# Editing a minibinder against an ArsR-type protein from Thermanaerothrix

A tryptophan on a loop between two strands was the most distinctive residue of this site, where the target also presented several arginines and a proline-containing stretch near its C terminus. The target was an HTH ArsR-type domain-containing protein from Thermanaerothrix, possibly just one domain of it.

Target sequence: MNENSAFTDPYDSLAALFRALSHPARLAILEVLREGEACVCHIETLLGLRQAYVSQQLMLLRQSRLVSMRRQGWNVFYYISDPRVFEVLDQARAMLPAPLPPLPRTPASQCTCPKCRIAPQMQ

The starting design was a two-helix minibinder of 66 residues: QSEAEDDVWERLNFAQNAALRKLLALLDSGKVSKAEAQRLYYEIMKEYSAKMEAELAEVRELERQQ

Predicted starting complex, target first:
């Protein structure tokens, strides 16, 4: 059983936030969601990551409360819980010696994910 | 909506997405037609919706007993 000092216990939640942010795939997922919500298949397609891996990272982001989900019909969409996370990340980027390249943005109408490719048309 | 309900939604959504990726691979390889893929898509979505309803009902009942 881990026992922290009483004087450091209040920092457990802040440390957990930074642990959730401390992963390249999770940072990339947050960048995908910066401009709006997305389903899992769009995130997988845009980042070129395997489904199981993206699913694991999304679960961790949701459990850390950085990402929320909502249902619309048979679809689940993920979105940023608190956009202030980007204020933290943008300041951290400013500490880097070179800027990170932006991720591409794909409009929903051009999405090649399974749902966009296969879903039946309304008749 | 509780964390347990969110866990059910998330897990089943991931399983549904995995099934849809397999279906897309069949479509792209030519092993099923577009019309067949659309019928299977509907069946997959319906199946996971039913699983979702069943598991959410169980979670909600357990939480009421608390």
């Amino acid at each position: 059983m881990n026992e922290n000092s009483a004087f450091t216990d209040p920092y457990d939640s802040l440390a957990a936030l930074f642990r959730a942010l401390s992963h390249p795939a999770r940072l990339a997922i947050l960048e995908v969601l910066r401009e709006g919500e997305a389903c899992v298949c769009h995130i997988e397609t845009l980042l070129g990551l395997r489904q199981a891996y993206v699913s694991q990272q999304l679960m961790l982001l949701r459990q850390s409360r950085l990402v929320s989900m909502r249902r619309q019909g048979w679809n689940v969409f993920y979105y940023i819980s608190d956009p202030r996370v980007f204020e933290v990340l943008d300041q951290a980027r400013a500490m880097l010696p070179a800027p990170l390249p932006p991720l591409p943005r794909t409009p929903a109408s051009q999405c090649t994910c399974p749902k966009c490719r296969i879903a039946p048309q309304m008749q | 909506q509780s964390e347990a309900e969110d866990d059910v939604w998330e897990r089943l959504n991931f399983a549904q997405n995995a099934a849809l990726r397999k279906l897309l691979a069949l479509l792209d390889s030519g092993k099923v037609s577009k019309a067949e893929a659309q019928r299977l898509y509907y069946e997959i979505m319906k199946e996971y919706s039913a699983k979702m309803e069943a598991e959410l009902a169980e979670v909600r009942e357990l939480e009421r007993q608390q």

All structures and all verdicts on stronger, weaker or unchanged binding came from computation, not measurement. A script chose the edits, all of them in the binder. Each mutant was built on and compared with the best design so far, called the reference.

## 1. Phe14 to Leu and Asn17 to Arg

Both edits lay in the binder's first helix. Phe14 had rested on target Ser55 and made a backbone hydrogen bond with target Gln51, while Asn17 had only grazed target Val40, Cys41 and Gln51.

The predicted effect was negative. The mutant could not be placed reliably on the target, so neither lost aromatic packing nor crowding by the arginine could be singled out as the cause.

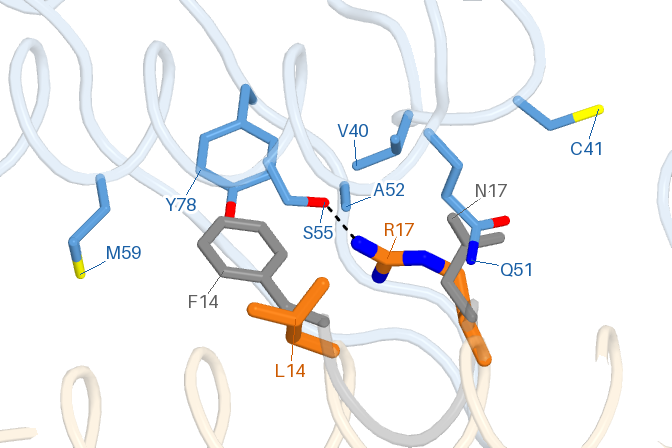
Phe14 to Leu and Asn17 to Arg near target Val40, Gln51 and Ser55, with old side chains in gray, new ones in orange and target residues in blue. These views use one predicted model apiece and draw its polar contacts as dashes; the text follows the consensus of the predictions, so the two can differ.

## 2. Asn13 to Asp and Lys34 to Leu

Asn13, in the first helix, had lain against target Val76. Lys34, in the second, had hydrogen-bonded to the backbone of target Arg117.

This mutant came out ahead in the prediction and became the reference. Asp13 stayed on Val76, Leu34 only brushed Arg117, and binder Trp9 left Val76. Both edits made the binder more negative, which may have suited an arginine-rich site, but this comparison could not divide the credit.

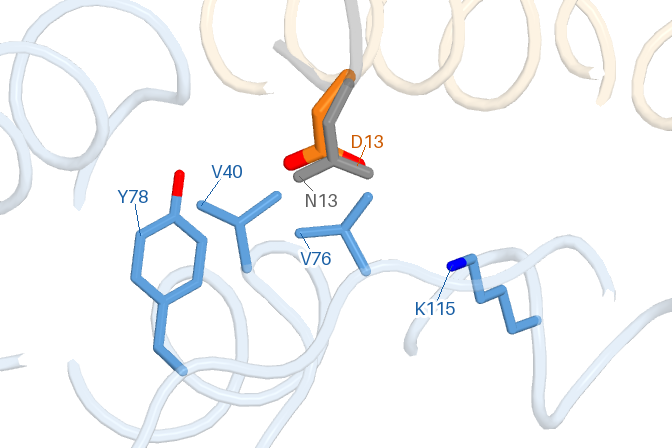
Asn13 to Asp, with target Val40, Val76, Tyr78 and Lys115.

## 3. Tyr42 to Glu

Tyr42, in the second helix, had leaned on target Trp74.

The edit was predicted to be harmless, and the reference stayed. Glu42 still touched Trp74 and also reached target Pro120, suggesting that this position did not need an aromatic ring.

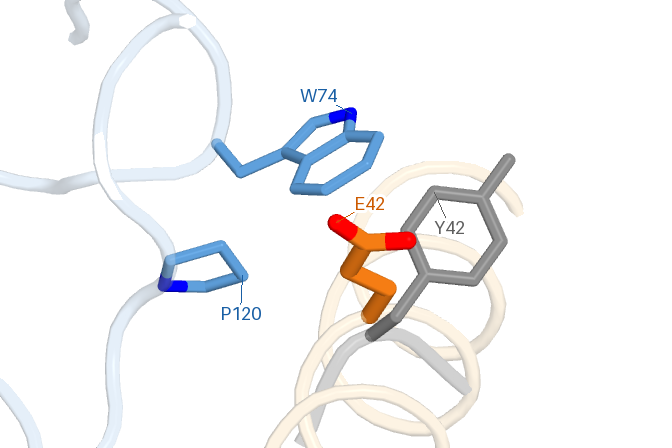
Tyr42 to Glu, with target Trp74 and Pro120.

## 4. Met45 to Tyr

One helical turn along, Met45 had also packed against target Trp74.

The mutant was inferior by the score. Tyr45 kept that contact and binder Tyr41 joined it, but binder Gln38 and Tyr41 lost target Pro120, and binder Arg21 lost its hydrogen bond to target Thr45. A rigid ring probably fitted less easily than flexible methionine and shifted its neighbors.

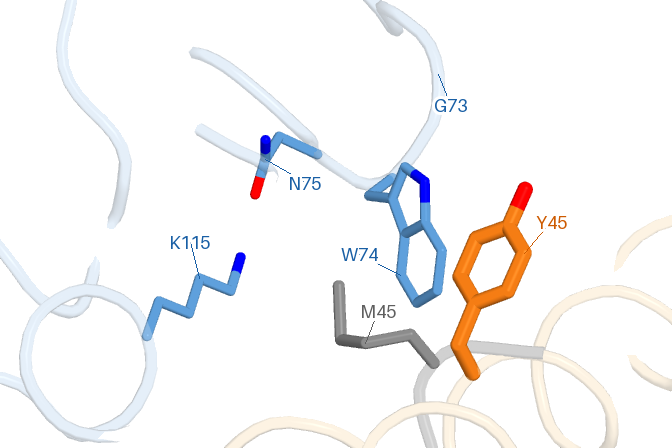
Met45 to Tyr, with target Gly73, Trp74, Asn75 and Lys115.

## 5. Leu24 to Asn

Leu24, in the first helix, had nestled against target Pro114, Arg117 and Ile118.

The mutant fell behind in the prediction. Asn24 touched the same residues and added a hydrogen bond to Arg117, while binder Leu27 gained packing on Arg117 and binder Trp9 on target Val76. The likely cost was a polar amide on a largely nonpolar patch, which the extra contacts did not repay.

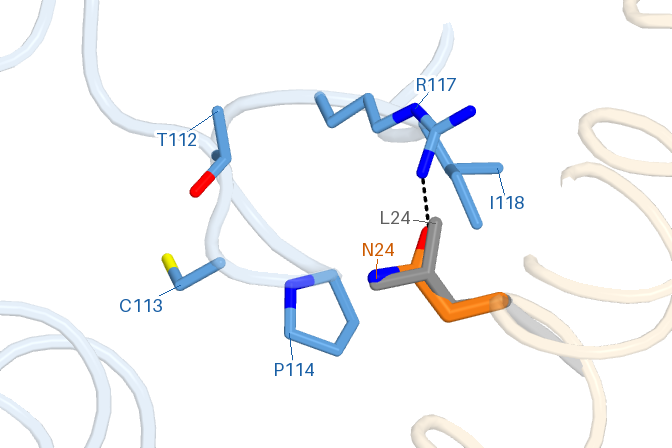
Leu24 to Asn, with target Pro114, Arg117 and Ile118.

## 6. Gln1 to Arg

Gln1, at the binder's N terminus, had made no lasting contact with the target.

The predicted effect was neutral, and the edit was not kept. Arg1 found no steady partner either, as might be expected at a free chain end.

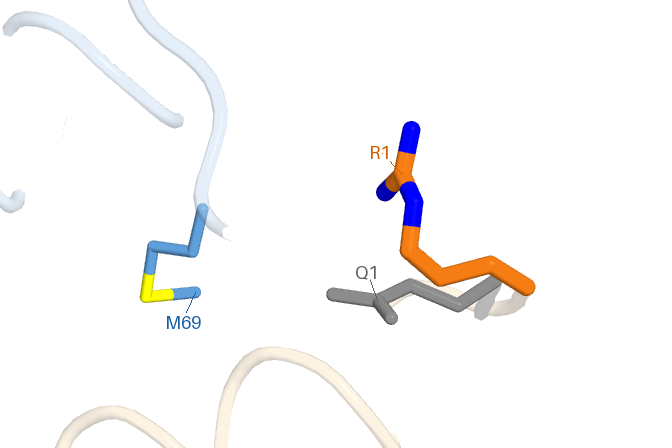
Gln1 to Arg, with target Met69.

## 7. Asp13 to Met

The reference's Asp13 had sat against Val76, on a strand of the target.

Methionine was predicted to be harmful. It still packed on Val76, but contacts shifted around it. Among other changes, binder Phe14 lost target Ser55, binder Gln38 lost target Pro120, and binder Asn17 gained target Gln51. Extra length or the missing charge may have outweighed the appeal of a hydrophobic partner for valine.

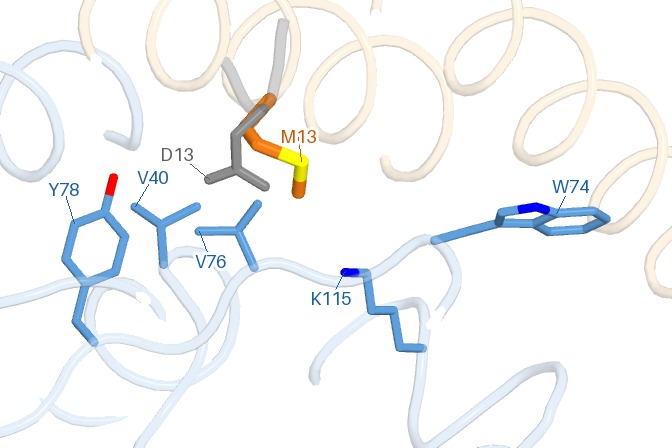
Asp13 to Met, with target Val40, Val76, Tyr78 and Lys115.

## 8. Gln65 to Arg

Gln65, at the far end of the second helix, had no steady target partner.

The mutant came out level in the prediction, leaving the reference in place. Arg65 also stayed clear of the target, presumably too distant for its charge to matter.

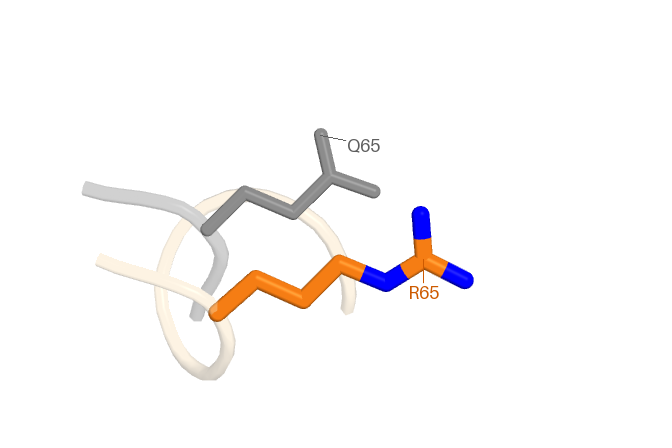
Gln65 to Arg, with no target residue close enough to be drawn.

## 9. Leu20 to Phe and Leu24 to Tyr

These leucines lay a turn apart in the first helix. Leu20 had touched target Pro114 and Lys115, and Leu24 target Pro114, Arg117 and Ile118.

The predicted effect was strongly negative, and no trustworthy bound arrangement emerged. Two aromatic rings may have overfilled a space that suited leucines, although either edit alone could have been responsible.

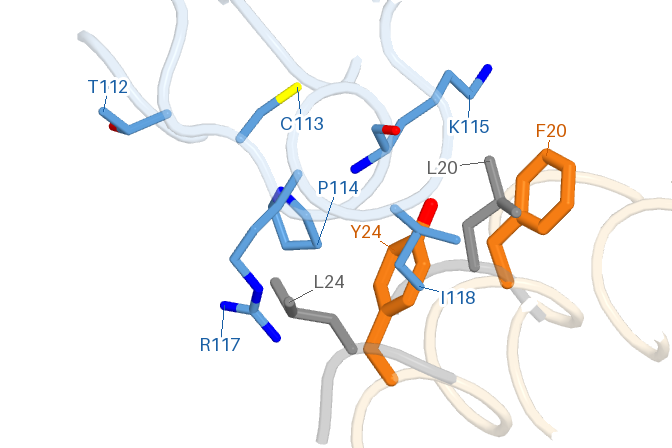
Leu20 to Phe and Leu24 to Tyr, with target Pro114, Lys115, Arg117 and Ile118.

## 10. Asp7 to Glu

Asp7, early in the first helix, had formed a salt bridge with target Arg62.

Lengthening it was predicted to be harmless, and the reference was retained. Glu7 made only glancing contact with Arg62, but binder Glu3 gained a salt bridge to it. The neighboring acids seemed able to stand in for one another.

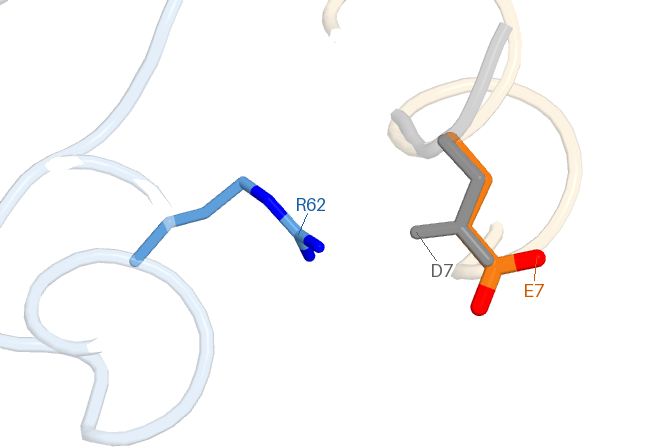
Asp7 to Glu, with target Arg62.

## 11. Asp13 to Asn

This edit restored the starting residue at position 13, where Asp had touched target Val76, and left Leu34 in place.

By the score, the mutant was inferior. Asn13 remained on Val76, binder Trp9 regained it, and binder Glu10 hydrogen-bonded to target Tyr78. Since Asn and Asp are nearly the same shape, the result pointed to the negative charge and supported a role for Asp13 in mutant 2. Attraction to nearby target Lys115 was one possibility, though no salt bridge appeared.

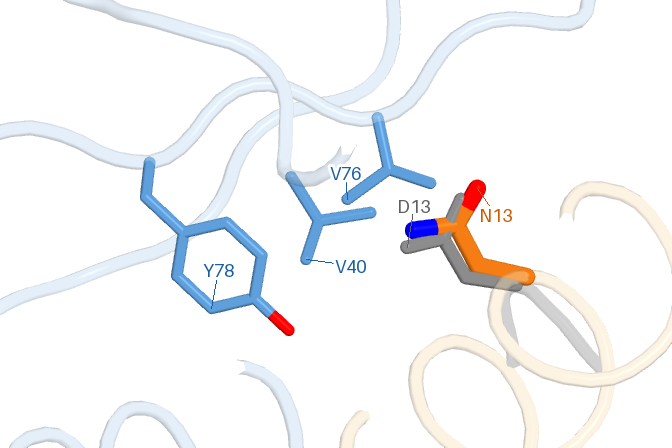
Asp13 to Asn, with target Val40, Val76 and Tyr78.

## 12. Asp6 to His

Asp6, in the first helix, had packed against target Arg62 and formed a salt bridge with it.

The prediction was essentially unchanged, so the edit was not carried forward. His6 hydrogen-bonded to Arg62 and packed on both it and target Met69. Binder Glu3 again picked up a salt bridge to Arg62, probably helping to offset the lost charge.

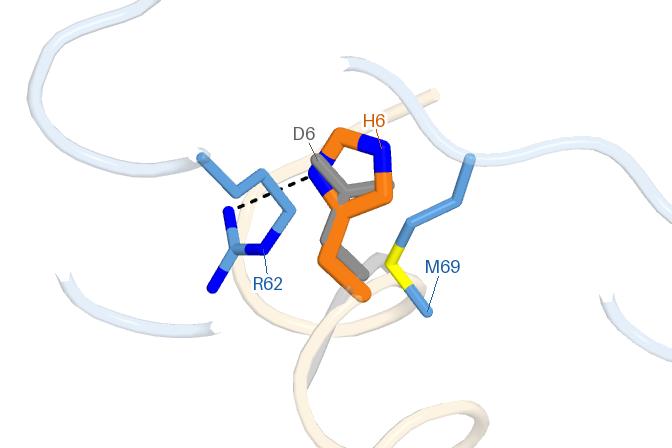
Asp6 to His, with target Arg62 and Met69.

## 13. Tyr42 to Lys

The reference still had Tyr42 resting on target Trp74.

Lysine was predicted to be helpful, and this mutant became the reference. Lys42 packed on target Met122, as did binder Tyr41, while binder Gln38 and Tyr41 let go of target Pro120. Since glutamate had been neutral here, removing the ring did not seem sufficient. Lysine's longer hydrocarbon stem may have better accommodated the target's C-terminal end.

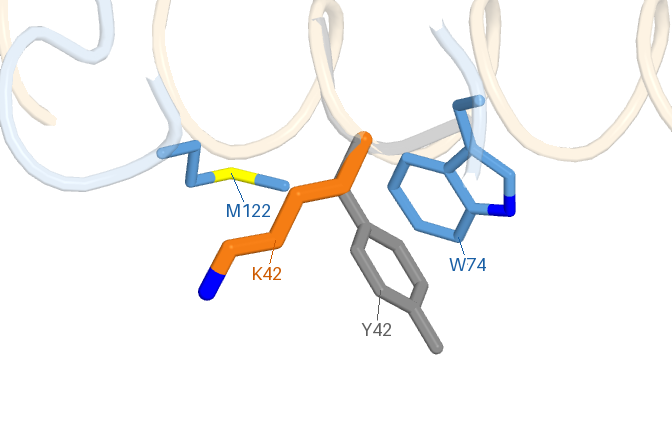
Tyr42 to Lys, with target Trp74 and Met122.

## 14. Leu27 to Trp and Leu56 to Tyr

Both leucines had been on the fringe of the interface. Leu27, in the first helix, had skimmed target Arg117 and Ile118, and Leu56, in the second, target Arg71.

The mutant came out far behind in the prediction. Trp27 packed on Arg117 and Ile118, Tyr56 had no stable target contact, and binder Tyr41 lost a hydrogen bond to target Gln123. These modest changes did not explain so large a drop, and neither edit was tested alone.

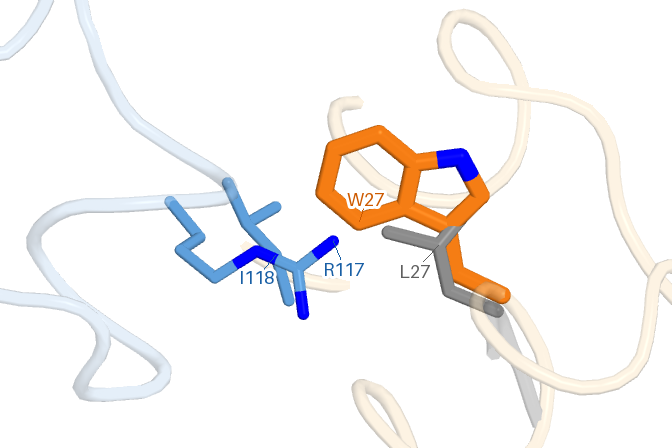
Leu27 to Trp, with target Arg117 and Ile118.

## 15. Ala18 to Leu and Ser49 to Asp

Ala18, in the first helix, had made a backbone hydrogen bond with target Gln51. Ser49, in the second, had hydrogen-bonded to target Arg71 and touched target Trp74.

Together the edits had a neutral predicted effect, and neither was kept. Leu18 preserved the backbone bond, while Asp49 stayed on Trp74 and formed a salt bridge with Arg71. That bridge may have been worth little more than the bond it replaced, or the edits may have canceled out.

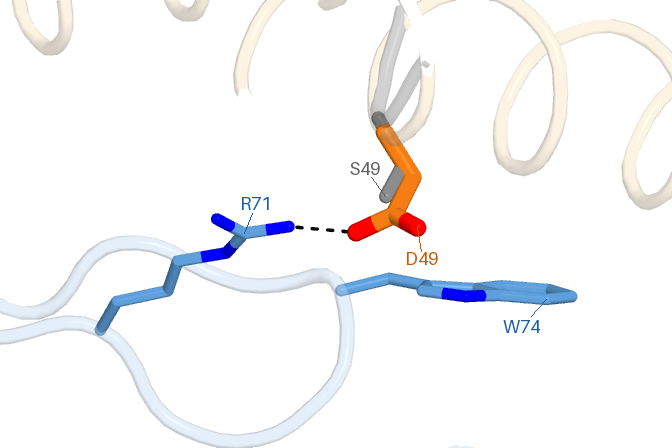
Ser49 to Asp, with target Arg71 and Trp74.

## 16. Asp13 to Thr

Asp13 was still packed against target Val76 in the reference.

Threonine proved far inferior by the score. It scarcely reached Val76 or target Gln51, binder Phe14 lost target Ser55, and binder Glu53 lost its salt bridge to target Arg71. Like Met and Asn, Thr lacked the negative charge. Its branching close to the backbone, which is unfavorable in helices, may have added to the penalty.

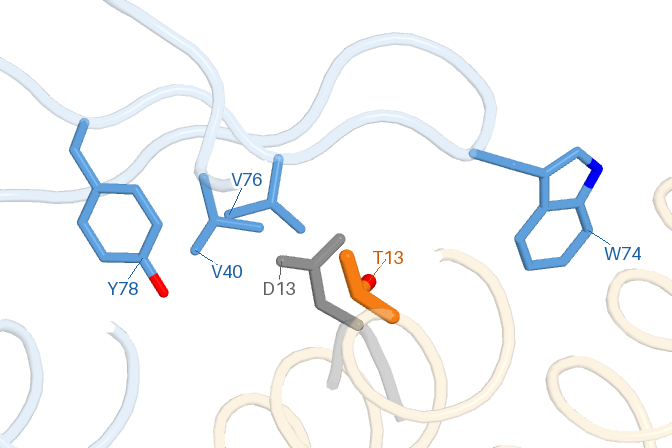
Asp13 to Thr, with target Val40, Trp74, Val76 and Tyr78.

## 17. Tyr41 to Met

Tyr41, in the second helix, had lain across target Lys115, Ile118, Ala119 and Met122 and hydrogen-bonded to target Gln123.

The edit was predicted to be harmful. Met41 held on to Lys115, Ile118 and Ala119 but lost Met122 and Gln123, and binder Arg21 lost its hydrogen bond to target Thr45. Tyrosine's broad ring and polar tip were probably both useful in spanning this stretch.

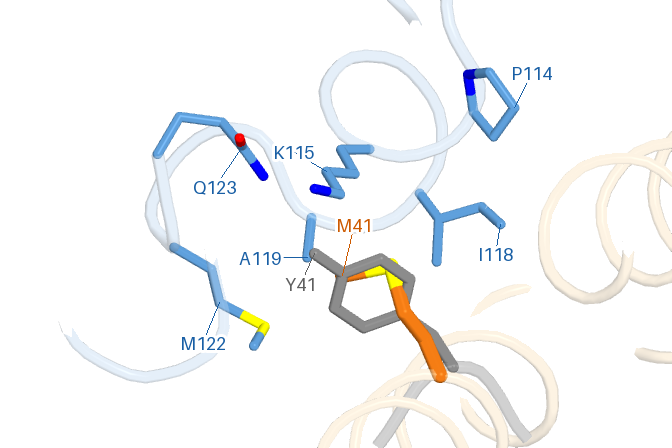
Tyr41 to Met, with target Lys115, Ile118, Ala119, Met122 and Gln123.

## 18. Asp6 to Leu and Glu10 to Arg

Both first-helix acids had formed salt bridges with target Arg62 and packed against it and target Met69. Glu10 had also touched target Met59.

The pair had a large negative predicted effect, leaving no dependable model of the complex. The edits removed two acids and put a positive charge near Arg62, so repulsion was a likely cause. The earlier tolerance of His6 cast more suspicion on Arg10, without isolating it.

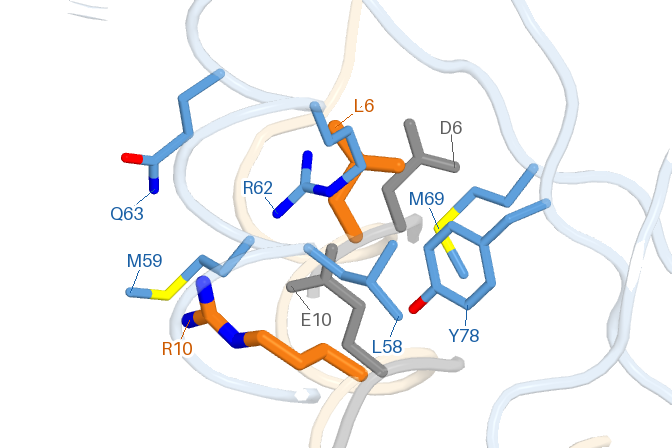
Asp6 to Leu and Glu10 to Arg, laid onto the earlier design's pose, with target Met59, Arg62, Met69 and Tyr78.

## 19. Trp9 to Ile

Trp9, in the first helix, had lain along target Met69, Arg70 and Arg71.

This mutant came out far ahead in the prediction and became the reference. Ile9 packed on target Met69, Arg71 and Val76. In the second helix, binder Met52 gained packing on Val76 and binder Leu56 on Arg71. Binder Glu10 lost its packing on target Arg62 but kept the salt bridge, and binder Ala18 lost its backbone bond to target Gln51. The smaller side chain probably let both helices settle against the target's strands.

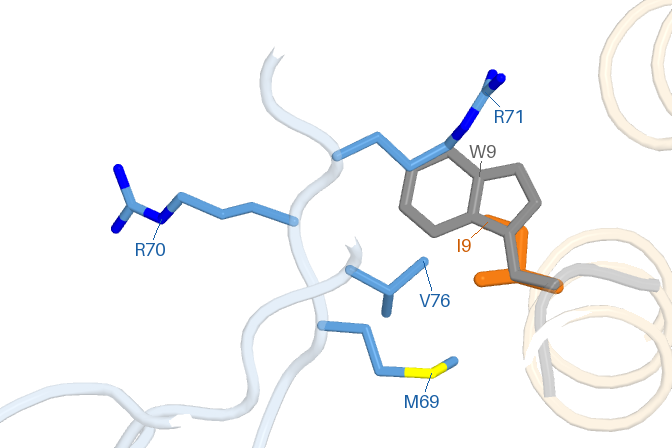
Trp9 to Ile, with target Met69, Arg70, Arg71 and Val76.

## The final design

Mutant 19 was the best overall, far superior to the start by the score and with a confidently predicted interface. It carried Trp9 to Ile, Asn13 to Asp, Lys34 to Leu and Tyr42 to Lys.

Final sequence: QSEAEDDVIERLDFAQNAALRKLLALLDSGKVSLAEAQRLYKEIMKEYSAKMEAELAEVRELERQQ

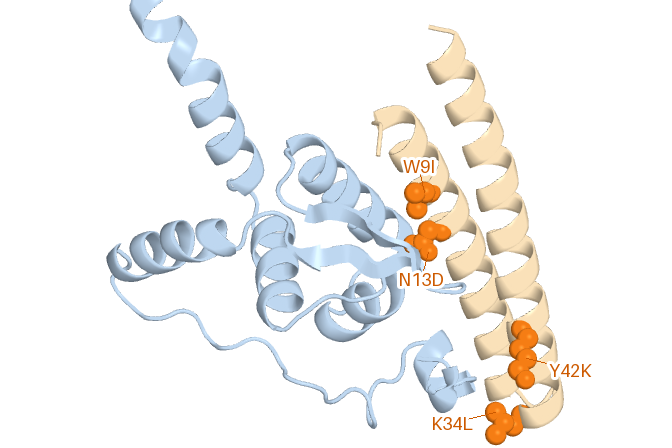
The final complex, with the target in pale blue, the binder in pale orange and the side chains that differ from the start as orange spheres.

## What this target wants from a binder

Against the target's strands, the predictions favored a compact hydrophobic residue, Ile rather than Trp, at binder position 9, supported by binder Met52 and Leu56. At position 13, beside target Val76, they preferred Asp to Asn, Met and especially Thr. Target Arg62 was met by acids at binder positions 3, 6, 7 and 10, with some freedom at 6 and 7, and target Arg71 by binder Glu53.

Along the target's C-terminal stretch, the predictions favored leucines at binder positions 20 and 24, Tyr at 41 and Lys at 42. Beside target Trp74, they preferred Met to Tyr at binder position 45. Edits at the binder's ends made little predicted difference.

The predictions argued against a polar residue at binder position 24, against stripping acids and adding positive charge opposite target Arg62, and against replacing binder Phe14 and Asn17 together with Leu and Arg. They also disfavored paired aromatic replacements at binder positions 20 and 24 or 27 and 56.